# Mutating a nanobody against UPF0235 protein ENI68_04025

The target is UPF0235 protein ENI68_04025, from Gammaproteobacteria: MTGATFYYWQGKTLVLRLHVQPRASRDEFCGLYGDSLKVRITAPPADGKANRHLRKYLATVFQVPTSRVNLLRGASSRSKQFTIENPRQLPGAIQPPNLKPRA

The starting binder is a 118-residue nanobody: QVQLVESGGGMVQPGGSLRLSCAASGFTFSKYPMSWVRRAPGKGPEWVSTIEYDGGEKNYADSVKGRFTISRDNAKNTLYLQMNSLKPEDTALYYCAAIPPNKIGFHWGQGTQVTVSS

In silico complex, binder last:
Amino acid sequence: MTGATFYYWQGKTLVLRLHVQPRASRDEFCGLYGDSLKVRITAPPADGKANRHLRKYLATVFQVPTSRVNLLRGASSRSKQFTIENPRQLPGAIQPPNLKPRA
Amino acid sequence: QVQLVESGGGMVQPGGSLRLSCAASGFTFSKYPMSWVRRAPGKGPEWVSTIEYDGGEKNYADSVKGRFTISRDNAKNTLYLQMNSLKPEDTALYYCAAIPPNKIGFHWGQGTQVTVSS
Repeated sequence: MTGATFYYWQGKTLVLRLHVQPRASRDEFCGLYGDSLKVRITAPPADGKANRHLRKYLATVFQVPTSRVNLLRGASSRSKQFTIENPRQLPGAIQPPNLKPRA
Repeated sequence: QVQLVESGGGMVQPGGSLRLSCAASGFTFSKYPMSWVRRAPGKGPEWVSTIEYDGGEKNYADSVKGRFTISRDNAKNTLYLQMNSLKPEDTALYYCAAIPPNKIGFHWGQGTQVTVSS
């Protein structure tokens, strides 16, 4: 499915749109929310702490070093975008670049 | 093997109602948040609604608030969408989606067609 609701590709870099709920009891993905993927994290809402926590969490999910995960937008917002450079693991809903549209 | 099978679509006049169902198998349904997403002809996917794994939190797109109700029956492994006051712009192929809580990944059904026309 081309143009998935919560991600797009810039070359080999994956861009994720996230809706972040801080101070949760555990880190987890909570499903779609608008054009974003909702994620709960245990970190407090202060953007520096939440941003560092998300970077580490996403690095684990995509099996890349944290240096390949960067905040693109939303440093002080619950609506955030992160980039993942050349991710090693692509979950089923995330298609490689150049996927042909469904007929 | 994960399976999601949508049903309950059909043709209806504006102002009418439909109830969609999504039968799920191959995973522990009660642990997964579930979503409805629709795709109108010539358009990209549009999120409609999400329900938390226990049915507690429900969220809706602004375009459907007050008209659509998402629900789930974890004992029957079934997700529902009650659609009232249907409008022609609700015409679309409606998919249910199962979203794992601890990794990024989605399972999609094949969709059920809803057509609203006078």

The site combines a hydrophobic patch (target Phe6, Phe29, Leu32 and Leu37), a loop running from Pro91 to Ala93, and a positively charged pair, Lys38 and Arg40. The nanobody meets it with its framework and three binding loops, CDR1, CDR2 and CDR3. Numbering is sequential along each chain, with no antibody scheme.

Nothing here is measured in a lab: structures and outcomes alike are computer predictions.

## Threonine 50 to valine, proline 101 to tryptophan

Thr50 in CDR2 hydrogen-bonds to the backbone of target Leu32, while Pro101 in CDR3 shares a backbone hydrogen bond with target Phe29. The variant is predicted to bind far less strongly than the starting design.

No reliable pose emerges. Valine lacks threonine's hydroxyl, and tryptophan puts a bulky side chain where a compact ring sat, so either could be responsible.

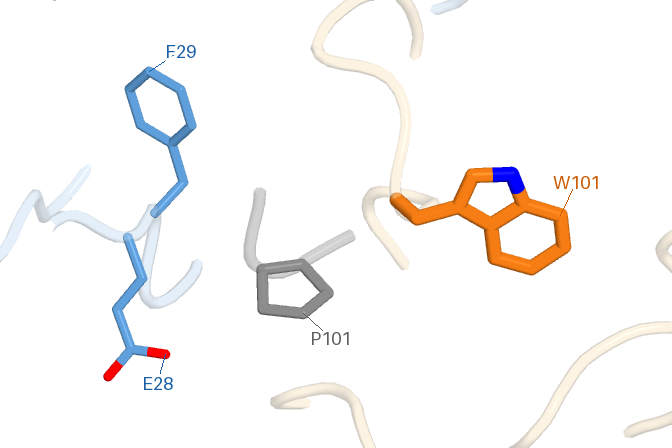
Proline 101 to tryptophan, overlaid on the earlier pose, with the old side chain gray, the new one orange, and target Glu28 and Phe29 blue. These views use one predicted model apiece and draw its polar contacts as dashes; the discussion ignores those that don't recur across predictions.

## Serine 35 to valine, lysine 103 to aspartate, phenylalanine 106 to tyrosine

Ser35 in CDR1 grazes target Leu32, and Lys103 in CDR3 grazes target Phe29. Binder Phe106 nestles against target Phe6, Leu32, Leu37 and Ala93. Given these mutations, binding is expected to be greatly diminished.

The binder's placement becomes uncertain. Tyrosine's hydroxyl may be costly to bury among hydrophobic residues, though the charge reversal or the valine could also matter.

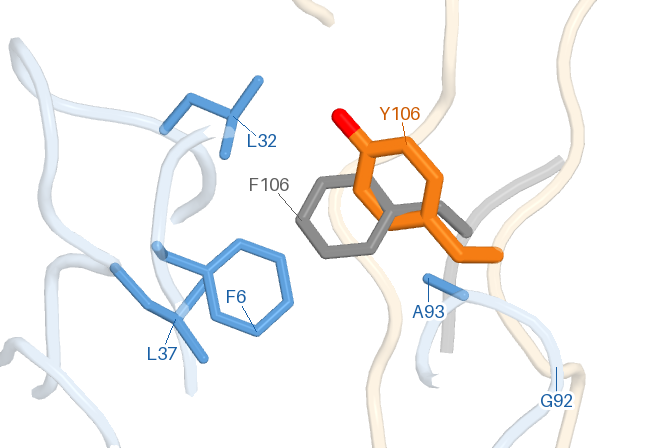
Phenylalanine 106 to tyrosine, overlaid on the earlier pose beside target Phe6, Leu32, Leu37 and Ala93.

## Proline 101 to glycine, isoleucine 104 to leucine

In CDR3, Pro101 bonds to the backbone of target Phe29, and Ile104 lies among target Phe6, Phe29, Leu37, Val61, Phe62 and Pro91. Swapped into the starting design, the pair severely impairs predicted binding.

There is no dependable structure to inspect. The starting pose may rely on proline's stiffness, isoleucine's branching or both.

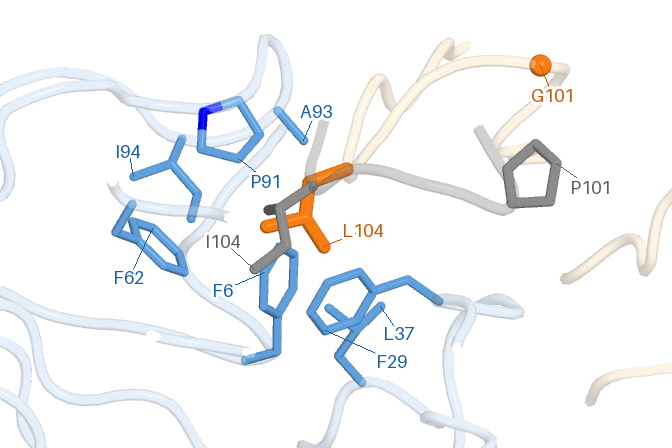
Isoleucine 104 to leucine and proline 101 to glycine, with target Phe29, Leu37, Phe62 and Pro91.

## Glutamate 52 to aspartate, isoleucine 99 to leucine, glycine 105 to glutamate

Glu52 in CDR2 forms salt bridges with target Lys38 and Arg40. In CDR3, Ile99 rests on target Gly31, and Gly105 skims the target's Pro91 loop. According to the prediction, these mutations make the binder better at holding the target, and all three carry forward.

Asp52 keeps the Arg40 bridge, Leu99 still covers Gly31, and Glu105 finds no lasting partner. Binder Ser35 settles against target Leu32, while binder Pro45 and Ile104 lose target Met1 and Val61, respectively. These small shifts do not clearly explain the gain.

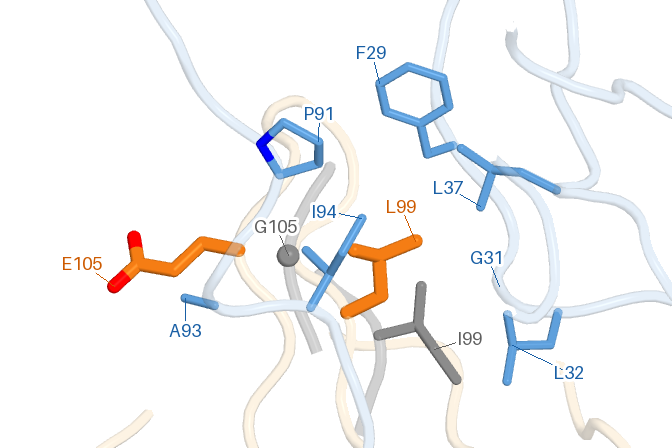
Isoleucine 99 to leucine and glycine 105 to glutamate, with target Phe29, Gly31, Pro91 and Ala93.

## Tyrosine 53 to methionine, phenylalanine 106 to arginine

Tyr53 in CDR2 lightly contacts target Arg26, Glu28 and Arg40, and binder Phe106 now sits against target Phe6, Leu32 and Ile94. This variant is predicted to bind far less strongly than the best design so far.

Its pose is unresolved, but pushing arginine's charge into a hydrophobic patch is a plausible cause.

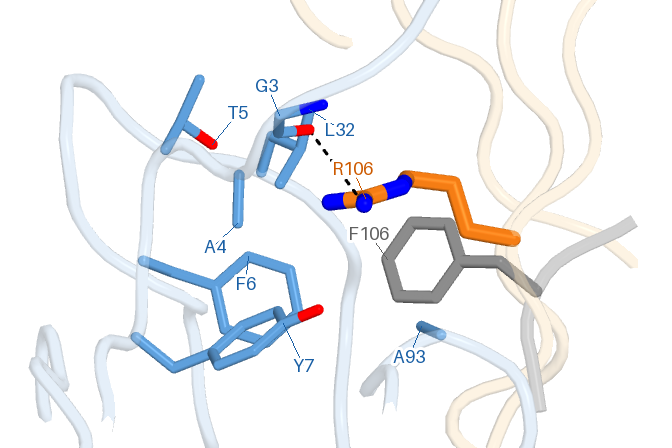
Phenylalanine 106 to arginine, with target Phe6, Leu32 and Ala93.

## Asparagine 102 to methionine, phenylalanine 106 to tryptophan

Asn102 in CDR3 brushes target Asp27 to Phe29, Tyr57 and Val61, while binder Phe106 occupies the hydrophobic patch. With both replaced, the model expects much weaker binding.

It offers no trustworthy pose. Tryptophan is still aromatic, but may be too large for the space beside target Phe6 and Leu32. Methionine's share of the loss is unknown.

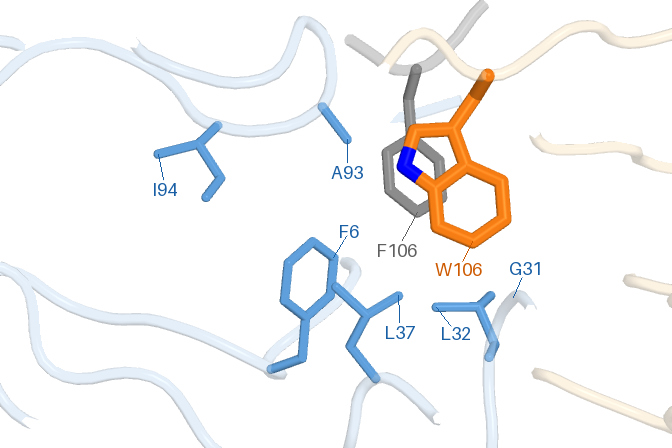
Phenylalanine 106 to tryptophan, with target Phe6, Leu32, Leu37 and Ile94.

## Proline 101 to alanine, asparagine 102 to aspartate

Binder Pro101 holds its backbone bond to target Phe29, and binder Asn102 lies near target Asp27 and Glu28. Introduced into the best design so far, the mutations sharply impair modelled binding.

The complex cannot be placed with confidence. Aspartate may be repelled by its acidic neighbors, and alanine may loosen the loop shape this pose requires.

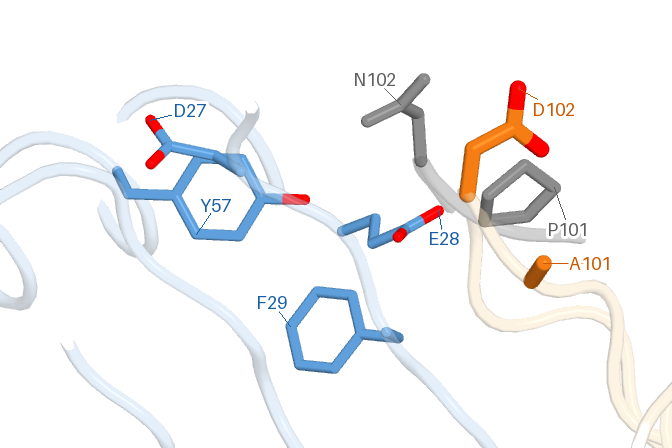
Proline 101 to alanine and asparagine 102 to aspartate, with target Asp27, Glu28, Phe29 and Tyr57.

## Proline 33 to aspartate, isoleucine 104 to methionine

Pro33 in CDR1 rests on target Cys30 and Gly31. Binder Ile104 contacts target Phe29, Leu37, Phe62, Pro91 and Ile94. The prediction has this variant holding the target better, so both mutations stay.

The pose shifts. Binder Asp33 bridges to target Lys38 and Arg40, while Met104 touches target Phe29 and Pro91 and forms backbone hydrogen bonds with Gly92 and Ala93. In CDR2, Asp52 gains a bridge to Lys38, Tyr53 leans on Arg40, and Glu57 loses its Arg40 bridge. Binder Trp47 also gives up its hydrogen bond to target Leu32.

Both the added charge pairing and the new backbone bonds could help, and this variant cannot separate them.

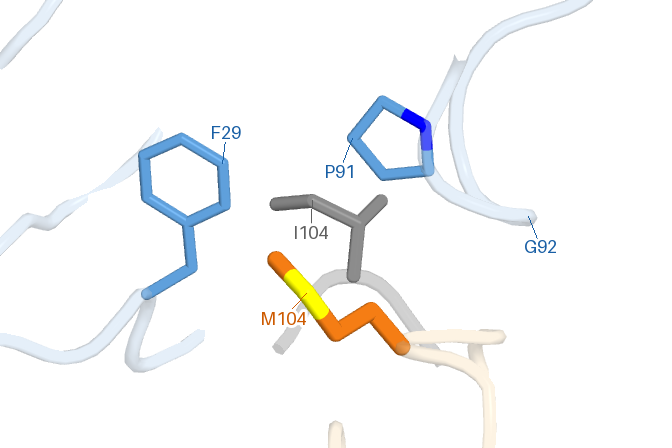
Isoleucine 104 to methionine, with the old binder overlaid on the new pose beside target Phe29, Pro91 and Gly92.

## Tyrosine 53 to aspartate, asparagine 59 to methionine, leucine 99 to isoleucine

In CDR2, Tyr53 lies against target Arg40 and Asn59 hydrogen-bonds to target Tyr33. Binder Leu99 covers target Phe29 to Gly31. The variant is predicted to bind far more weakly than the best design so far.

No clear pose results. Methionine cannot reproduce asparagine's hydrogen bonding, aspartate crowds more negative charge into CDR2, and isoleucine may fit the shifted pose poorly. Any could contribute.

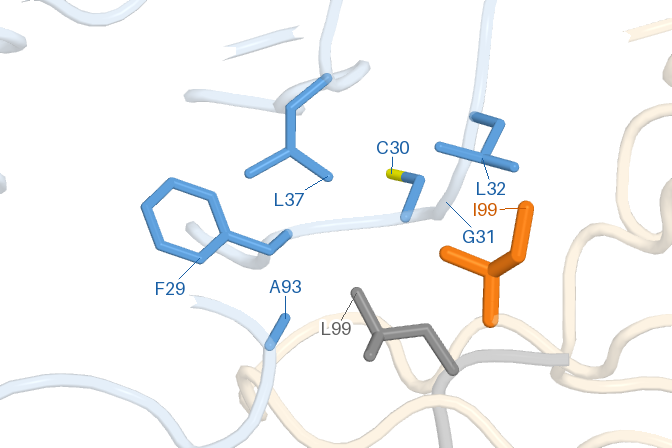
Leucine 99 to isoleucine, overlaid on the earlier pose beside target Phe29, Cys30 and Gly31.

## Aspartate 52 to glutamate, lysine 103 to tyrosine

Binder Asp52 bridges to target Lys38 and Arg40, and binder Lys103 shares a backbone hydrogen bond with target Gly92. Given these mutations, the model expects diminished binding.

Glu52 keeps only the Lys38 bridge, and Tyr103 merely brushes Gly92. The lost backbone bond may loosen CDR3, or the longer acid may fit its surroundings less well.

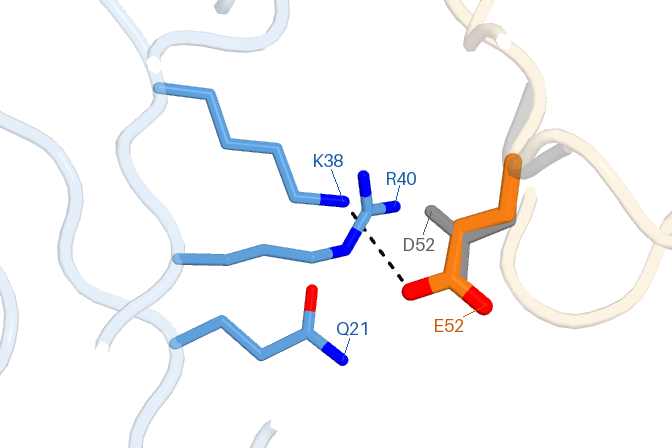
Aspartate 52 to glutamate, with target Gln21, Lys38 and Arg40.

## Proline 100 to isoleucine, proline 101 to glycine

In the shifted pose, neither CDR3 proline makes lasting contact with the target. Swapped into the best design so far, the mutations boost predicted binding, and both are kept.

The new residues make no steady contact either, so contacts do not explain the gain. Removing the prolines may let the loop settle more comfortably. Gly101 was earlier part of a large loss, which suggests that its effect depends on the pose or its companion mutation.

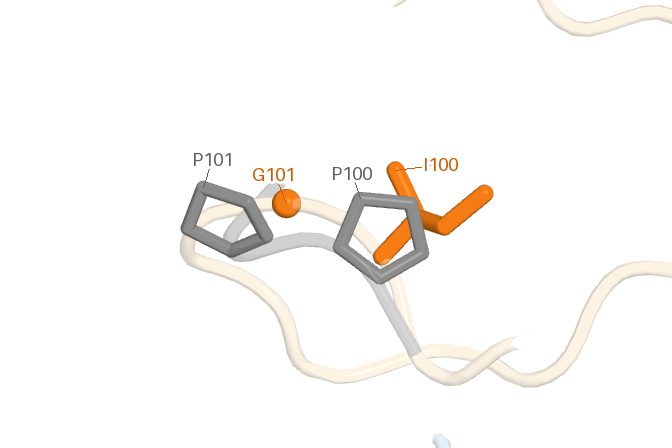
Proline 100 to isoleucine and proline 101 to glycine, with no target residue near enough to draw.

## Aspartate 33 to tyrosine, methionine 104 to isoleucine, glutamate 105 to arginine

Binder Asp33 touches target Cys30 and bridges to Lys38 and Arg40. Binder Met104 grips the target's Pro91 loop, with binder Glu105 against Gly92. According to the prediction, the variant is far worse at holding the target.

The new tyrosine touches the same residues without salt bridges, and binder Asp52 loses its bridges too. Ile104 preserves methionine's contacts, while Arg105 only skims the loop. Lost charge pairing seems the likeliest cause.

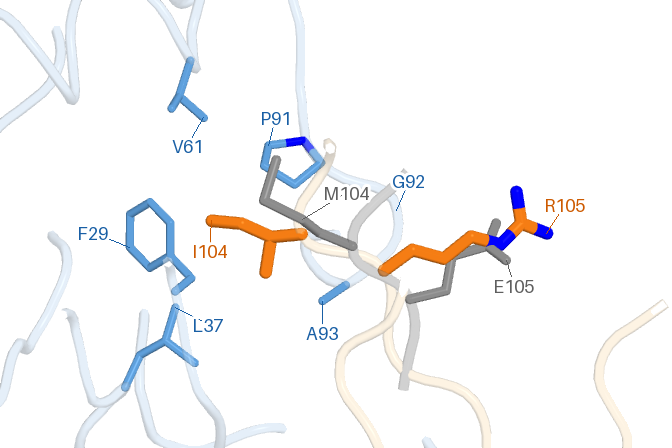
Methionine 104 to isoleucine and glutamate 105 to arginine, with target Phe29, Pro91, Gly92 and Ala93.

## Aspartate 33 to asparagine, aspartate 52 to glutamate

Both binder aspartates pair with target Lys38 and Arg40. This variant's computed binding is far weaker than that of the best design so far.

No reliable pose is found. Asparagine has nearly aspartate's shape without its charge, and Glu52 accompanied a smaller loss before, which hints that the charge at position 33 matters.

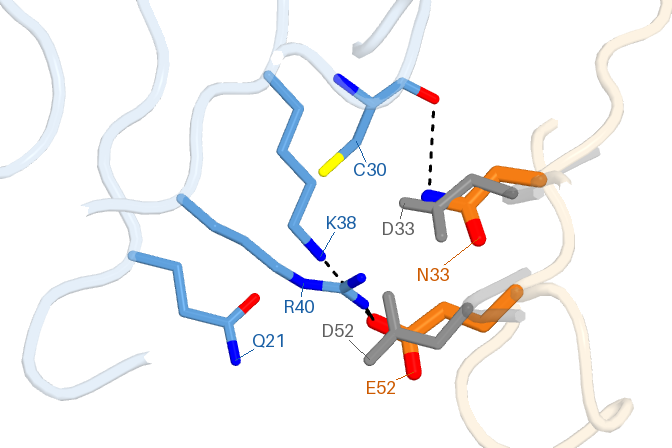
Aspartate 33 to asparagine and aspartate 52 to glutamate, with target Gln21, Cys30, Lys38 and Arg40.

## Aspartate 52 to glutamine, glutamate 57 to tryptophan, phenylalanine 106 to glutamine

In CDR2, Asp52 bridges to target Lys38 and Arg40, and Glu57 to Lys38. Binder Phe106 contacts target Phe6, Gly31, Leu32 and Ala93. With all three changed, binding is expected to decline.

Gln52 hydrogen-bonds to target Gln21, Trp57 lies against target Tyr33 and Lys38, and Gln106 retains only Ala93. New contacts elsewhere, including binder Trp108 on target Leu32, apparently cannot offset the lost hydrophobic packing and salt bridges.

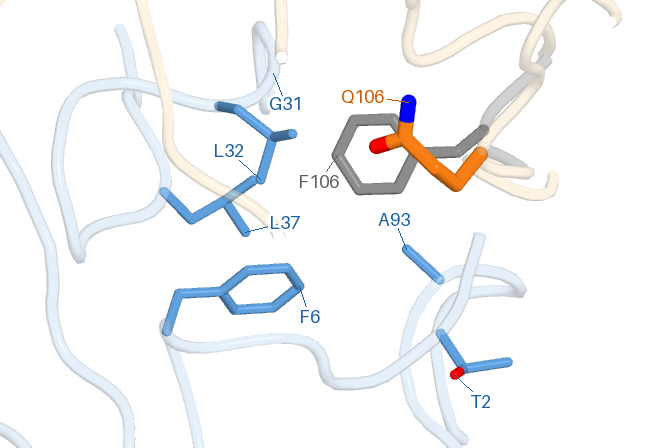
Phenylalanine 106 to glutamine, with target Phe6, Gly31, Leu32 and Ala93.

## Aspartate 52 to serine, tyrosine 53 to phenylalanine

Binder Asp52 pairs with target Lys38 and Arg40, and binder Tyr53 leans on Arg40. Placed in the best design so far, the mutations leave predicted binding about the same and are not kept.

Ser52 only grazes Arg40, while Phe53 preserves the ring contact. The bridges from position 52 appear dispensable, perhaps because binder Asp33 serves the same partners.

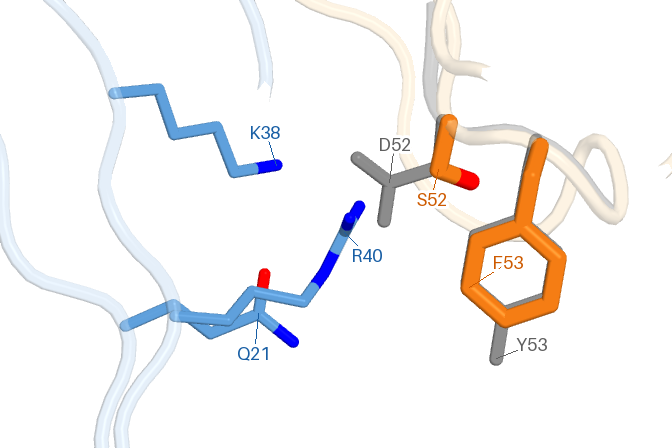
Aspartate 52 to serine and tyrosine 53 to phenylalanine, with target Gln21, Lys38 and Arg40.

## Methionine 104 to phenylalanine, phenylalanine 106 to histidine

Binder Met104 touches target Phe29 and Pro91 and bonds to the backbone of Gly92 and Ala93. Binder Phe106 fills the neighboring patch. The prediction makes this variant much worse at holding the target.

Phe104 loses the Gly92 bond, His106 loses target Gly31, and binder Glu105 leaves Gly92. A rigid ring at 104 may disturb the backbone pairing, and histidine may be too polar for the patch.

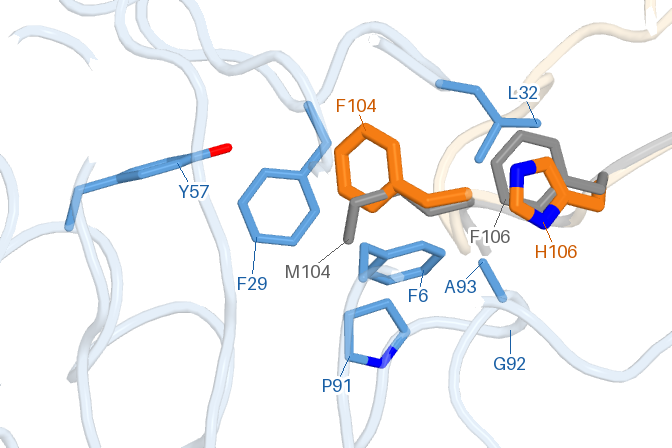
Methionine 104 to phenylalanine and phenylalanine 106 to histidine, with target Phe6, Phe29, Leu32 and Gly92.

## Aspartate 52 to glutamine, glutamate 105 to glutamine

Binder Asp52 bridges to the target's basic pair, and binder Glu105 rests on target Gly92. The variant is predicted to bind about as strongly as the best design so far, which stays unchanged.

Gln52 makes only glancing contacts, and Gln105 still rests on Gly92. Neither charge seems essential. This also suggests that the earlier loss involving Gln52 came from position 57 or 106.

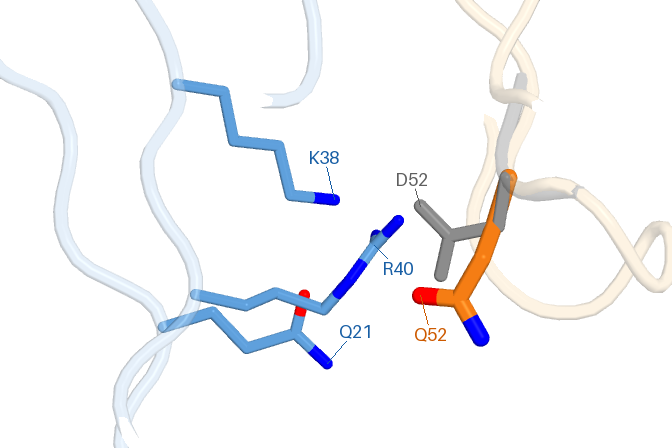
Aspartate 52 to glutamine, with target Gln21, Lys38 and Arg40.

## Leucine 99 to phenylalanine, phenylalanine 106 to tyrosine

Binder Leu99 covers target Phe29 to Gly31, beside binder Phe106 on target Phe6, Gly31, Leu32 and Ala93. Given these mutations, the model expects greatly diminished binding.

Phe99 reaches further, to target Leu37 and Ala93, but Tyr106 keeps only Leu32, and binder Glu105 loses target Gly92. The enlarged residues may compete for space, or the hydroxyl may again be unwelcome.

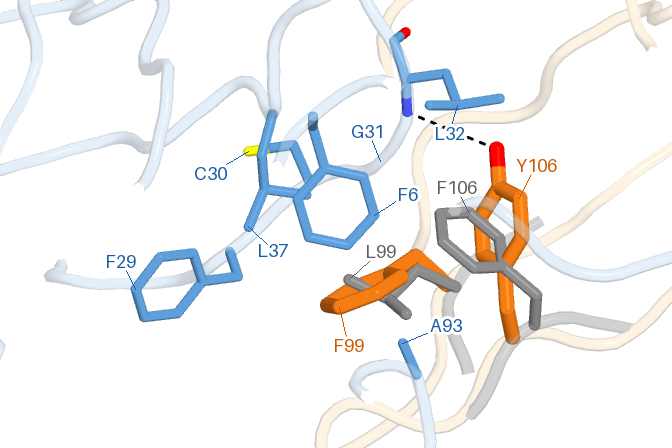
Leucine 99 to phenylalanine and phenylalanine 106 to tyrosine, with target Phe6, Phe29, Leu32 and Leu37.

## The best design and what the predictions favor

The best design overall is the variant that introduces Ile100 and Gly101, on top of Asp33, Asp52, Leu99, Met104 and Glu105. It is predicted to bind far better than the start, with a confidently modelled interface.

Its sequence is: QVQLVESGGGMVQPGGSLRLSCAASGFTFSKYDMSWVRRAPGKGPEWVSTIDYDGGEKNYADSVKGRFTISRDNAKNTLYLQMNSLKPEDTALYYCAALIGNKMEFHWGQGTQVTVSS

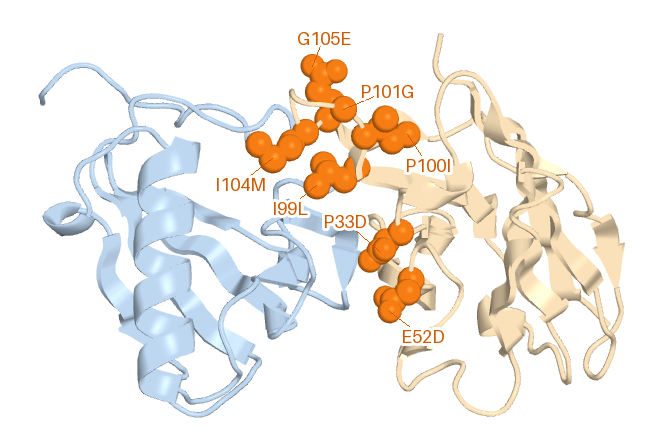
The final complex, with the target pale blue, the binder pale orange and side chains that differ from the start as orange spheres.

No mutation is tested alone, so the preferences at each position are inferences. Opposite target Lys38 and Arg40, the predictions favor negative charge, especially aspartate at binder position 33. With that present, position 52 tolerates serine or glutamine, and the ring at 53 needs no hydroxyl.

Along the target's Phe29 to Tyr33 strand, the favored design places binder Leu99 for packing and binder Thr50 and Asn59 for hydrogen bonds. At target Gly92 and Ala93, it pairs backbone through binder Lys103 and Met104, with methionine adding a flexible hydrophobic side chain. In that pose, Ile100 and Gly101 together are preferred to prolines.

Over the hydrophobic patch, the predictions favor phenylalanine at binder position 106, since every variant replacing it fares worse. They argue against polar, charged or larger residues there, against bulky rings at 99 or 104, and against removing the acid at 33.